User: An exposed helical phenylalanine, next to a loop of charged and hydrophobic residues, marks this site on a rhodanese domain-containing protein from Alphaproteobacteria.

The target is: MIKQLASKDIRSYLMAEPNSVLLDVRTKEEWDTIGKPDGEKIGLKTYFLSIQFGNERIFNENFIQEFKNLKINQDKNILITCRSGARSQFAAELLTKENYTCVNISDGFEGNQENVGWKKSDLPC

The starting antibody Fv is: VH: QVQLVQSGAEVKKPGASVKVSCKASGYILLKALINWMRQAPGQGLEWMGWISPLAGYTKYADKFQGRVTFTLDTSISTAYMELSRLRSDDTAVYYCARKRRSISGLDYWGQGTLVTVSS VL: DVVMTQSPLSLPVTLGQPASISCRSSQSLLDSKGNTLLHWYLQKPGQSPQLLIYKVSNRFSGVPDRFSGSGSGTDFTLKISRVEAEDVGVYYCMQNLNGRSTFGQGTKLEIK

With each chain numbered sequentially, how do they meet?

Expert: Heavy CDR-H1 covers that phenylalanine, target F90, and all three heavy CDRs touch the target loop running from Q52 to E61. All structures and outcomes here are computed predictions, not measurements. Each round tests a mutation against the template, the best design so far.

User: What does heavy K31→G do?

Expert: It scores far below the template. Heavy K31 lies against target F59 and F90, where its long hydrocarbon stem suits the aromatic rings. Glycine has no side chain and may also loosen CDR-H1. The variant has no reliable docking geometry, so either cause is an inference.

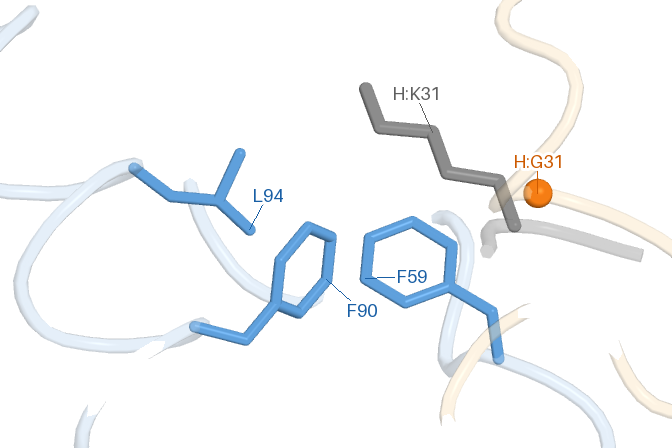
Heavy K31→G, with the old side chain in gray, the new residue in orange, and target F59, F90 and L94 in blue. The close-ups each come from a single predicted structure, whose polar contacts are dashed; the description keeps to bonds found in a majority of the models.

User: And heavy R101→D, in CDR-H3?

Expert: The calculation strongly disfavors it. The arginine rests on target F53 and I58, while the aspartate variant cannot be placed with confidence. A short, negative side chain is probably a poor cover for those hydrophobic residues.

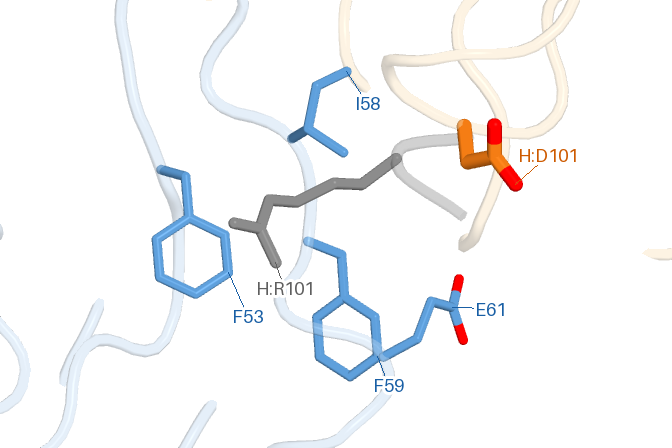
Heavy R101→D beside target F53, I58, F59 and E61.

User: What about heavy L54→F?

Expert: This scores far lower than the template. The CDR-H2 leucine nestles among target Q52, R87 and F90. No dependable complex emerges with phenylalanine, perhaps because its rigid ring is too large for that space.

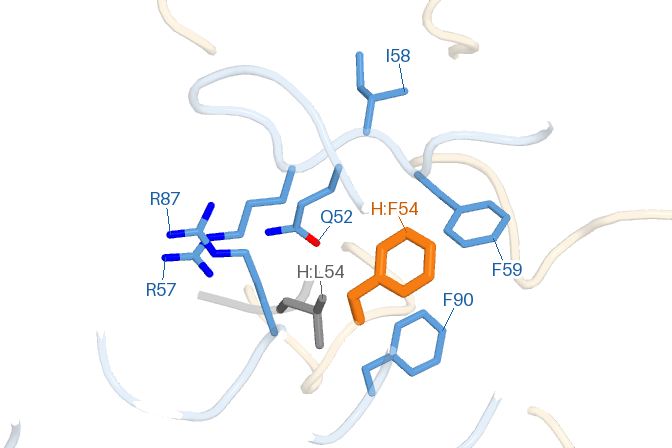
Heavy L54→F among target residues including Q52, R87 and F90.

User: How does heavy R100→I fare?

Expert: It scores above the starting design and becomes the template. Isoleucine gives up the arginine's salt bridge to target E61 but still packs against that residue. Meanwhile, heavy R101 gains a backbone hydrogen bond to target E61, and heavy I28 reaches target F90. The branched side chain may settle CDR-H3 in a way that outweighs the lost charge pair.

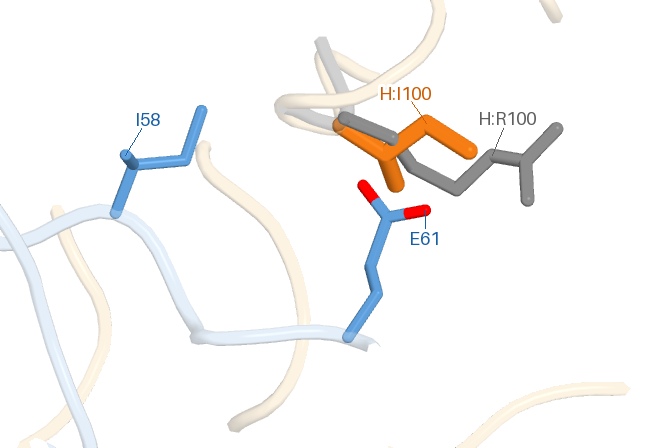
Heavy R100→I beside target I58 and E61.

User: With that carried forward, what does heavy S52→D do?

Expert: It is heavily disfavored. This CDR-H2 serine hydrogen-bonds to the backbone of target E56 and R57 in the starting design, though it only grazes them in the current template. Aspartate leaves the docking uncertain, plausibly because it brings negative charge close to target E56.

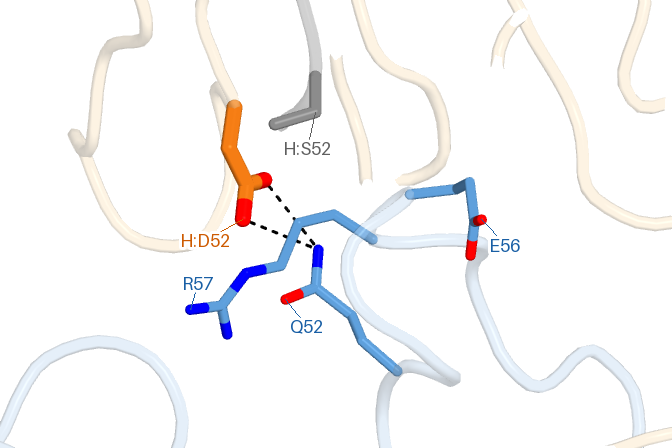
Heavy S52→D near target Q52, E56 and R57.

User: And heavy K99→Q?

Expert: That falls far below the template. This CDR-H3 lysine forms a salt bridge with target E56 and leans on target I58. The glutamine variant has no trustworthy placement, which suggests that a neutral amide cannot stand in for the charge.

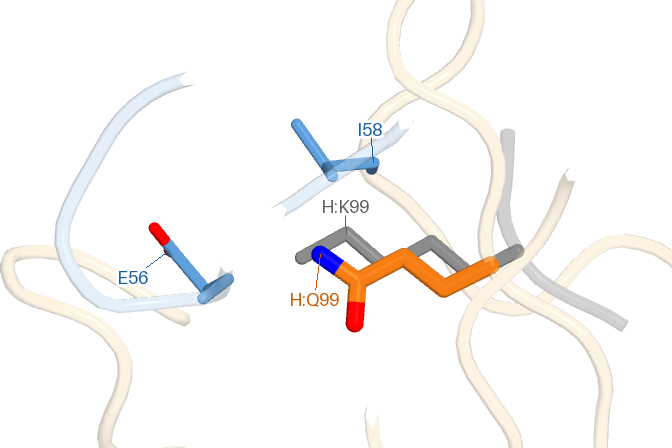
Heavy K99→Q beside target E56 and I58.

User: What happens with heavy L54→N?

Expert: It scores below the template. Asparagine keeps the leucine's contacts with target Q52 and R87 and adds target R57, but loses target F90. A polar amide seems a poorer partner for that ring than leucine's hydrocarbon.

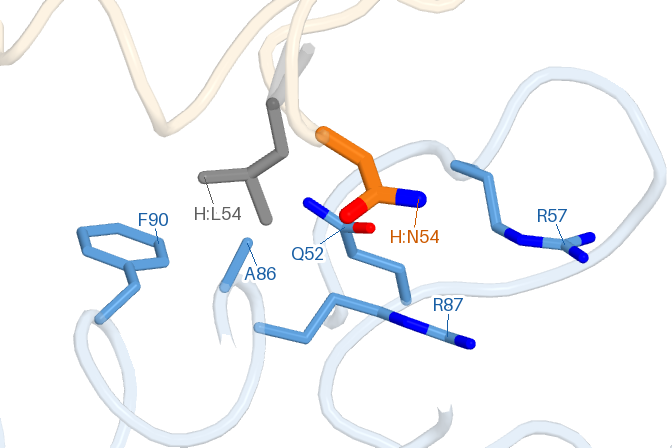
Heavy L54→N among target Q52, R57, A86, R87 and F90.

User: How about heavy L33→V, in CDR-H1?

Expert: The calculation disfavors it by a wide margin. Leucine touches target E56 and I58, and with valine the complex is no longer confidently modelled. Valine is also hydrophobic, so its shorter reach or earlier branching is the likely trouble.

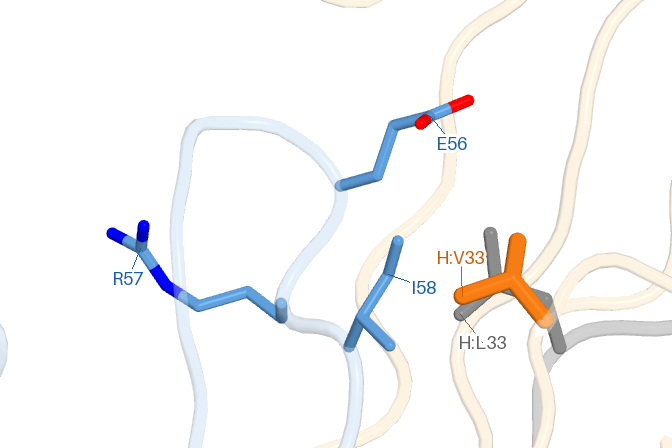
Heavy L33→V near target E56, R57 and I58.

User: What does heavy I100→N give?

Expert: A score far below the template's. Isoleucine sits against target E61, whereas asparagine yields no credible arrangement. The small polar group may fail to support the same CDR-H3 shape.

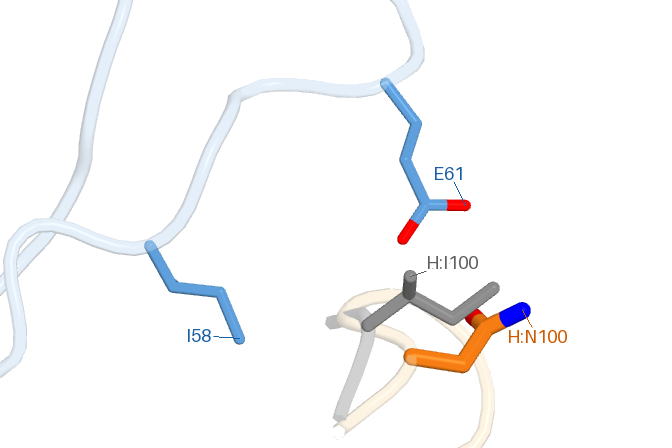
Heavy I100→N, laid onto the earlier design's pose, with target I58 and E61.

User: And heavy W50→E?

Expert: It is strongly disfavored. The CDR-H2 tryptophan offers a broad surface to target E56. Glutamate would remove that surface and put like charges together, which could explain why the variant finds no convincing fit.

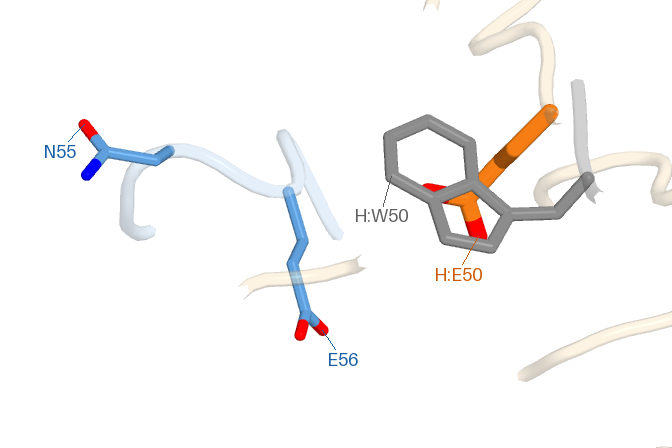
Heavy W50→E near target N55 and E56.

User: How does heavy K99→A compare?

Expert: It scores far lower, and its position on the target is unresolved. Alanine can supply neither the lysine's charge for target E56 nor its long stem for target I58, and both losses may matter.

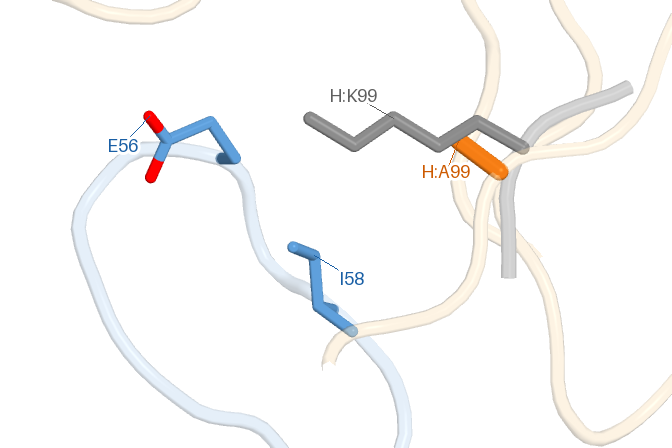
Heavy K99→A with target E56 and I58.

User: What about heavy Y57→I?

Expert: The calculation favors it, so it joins heavy I100 in the template. The CDR-H2 tyrosine lies against target R57, while isoleucine only brushes target N55 and R57. Heavy A55 now packs against target R57 instead. The smaller side chain may let the loops sit closer, though the contacts alone do not establish that.

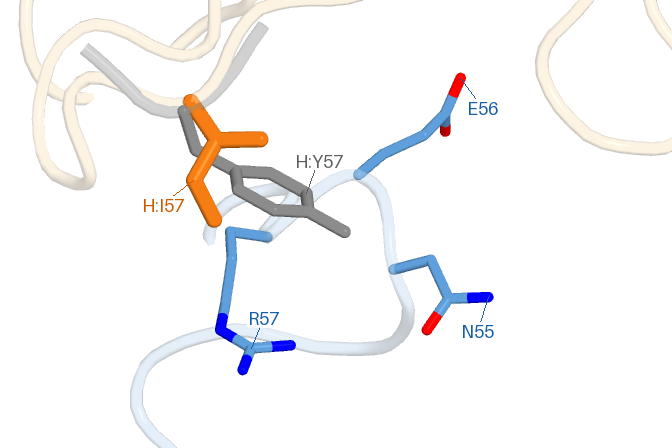
Heavy Y57→I beside target N55, E56 and R57.

User: What does heavy S52→A do?

Expert: It scores below the new template, in which the serine again hydrogen-bonds to the backbone of target E56 and R57. Alanine makes only faint contact with them, so the missing hydroxyl is the probable cost.

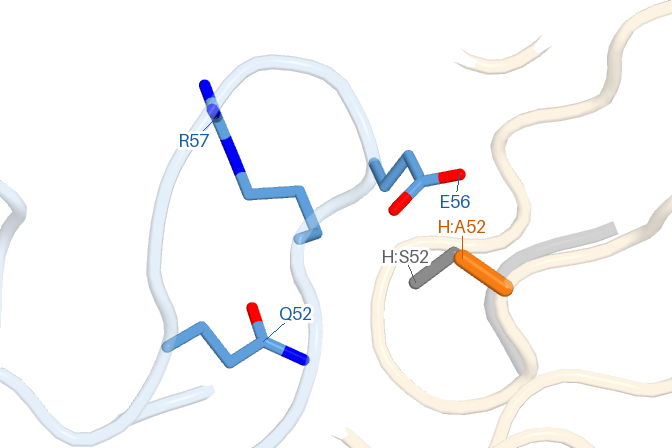
Heavy S52→A near target Q52, E56 and R57.

User: And heavy I100→Y?

Expert: This is sharply disfavored. Tyrosine packs against target E61 just as isoleucine does, so the contacts do not explain the drop. A bulky ring may simply suit this part of CDR-H3 less well.

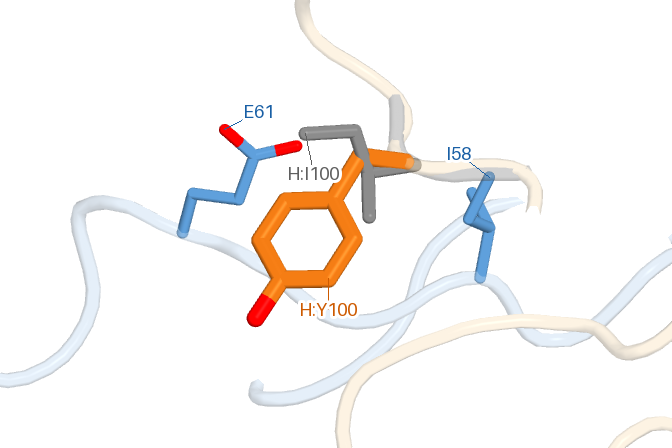
Heavy I100→Y beside target I58 and E61.

User: How does heavy K99→F fare?

Expert: It lands far below the template, without a reliable docking. Phenylalanine might in principle replace the lysine's packing with target I58, but cannot form its salt bridge to target E56. Together with the glutamine and alanine rounds, this points to the positive charge.

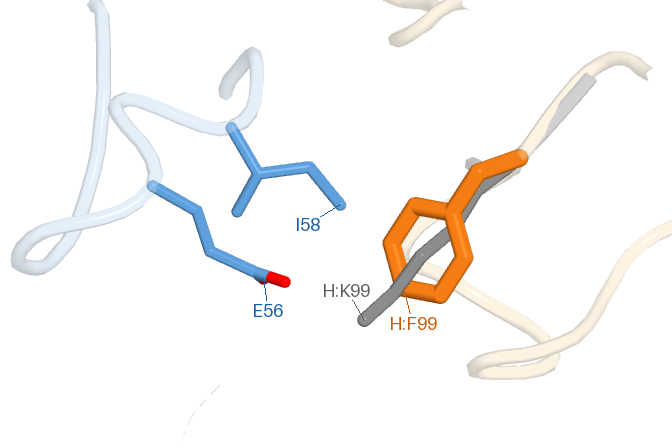
Heavy K99→F, laid onto the earlier design's pose, with target E56 and I58.

User: What about heavy L30→I?

Expert: It is disfavored. Both side chains touch target F90 from CDR-H1, but contacts lapse elsewhere: heavy I28 with target F90, heavy L54 with target Q52, and heavy A55 with target R57. Moving the branch point may shift how CDR-H1 and CDR-H2 sit.

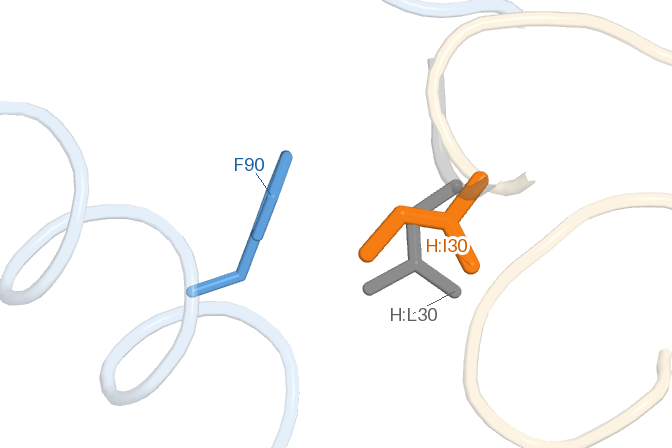
Heavy L30→I beside target F90.

User: Which design ranks highest overall?

Expert: The one with heavy R100→I + Y57→I. It scores far above the start, and its predicted interface is moderately confident.

Its sequence is: VH: QVQLVQSGAEVKKPGASVKVSCKASGYILLKALINWMRQAPGQGLEWMGWISPLAGITKYADKFQGRVTFTLDTSISTAYMELSRLRSDDTAVYYCARKIRSISGLDYWGQGTLVTVSS VL: DVVMTQSPLSLPVTLGQPASISCRSSQSLLDSKGNTLLHWYLQKPGQSPQLLIYKVSNRFSGVPDRFSGSGSGTDFTLKISRVEAEDVGVYYCMQNLNGRSTFGQGTKLEIK

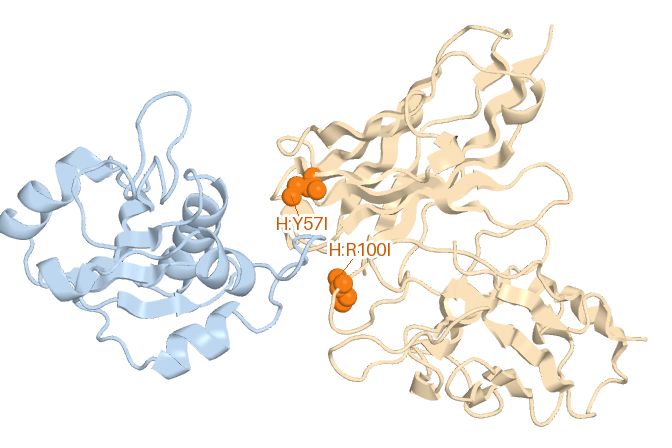
The whole final complex, with the target in pale blue, the binder in pale orange, and the side chains from heavy R100→I + Y57→I as orange spheres.

User: So what does this target want from a binder?

Expert: The predictions favor an interface carried by the heavy chain, with no modelled contacts from the light chain. Around target F90, they favor aliphatic surface from heavy I28, L30 and L54 and the stem of heavy K31. Around target E56 and I58, they favor a positive heavy K99, a broad aromatic heavy W50 and the reach of heavy L33, with the long heavy R101 covering target F53 and I58. The small hydroxyl of heavy S52 suits the target loop's backbone, while heavy R101 and S102 hydrogen-bond to target E61.

Isoleucine is preferred to arginine, asparagine or tyrosine at heavy 100, and to tyrosine at heavy 57. The calculation argues against acidic residues at heavy 50, 52 and 101, neutral ones at heavy 99, shortening heavy 31 or 33, a ring or amide at heavy 54, and earlier branching at heavy 30.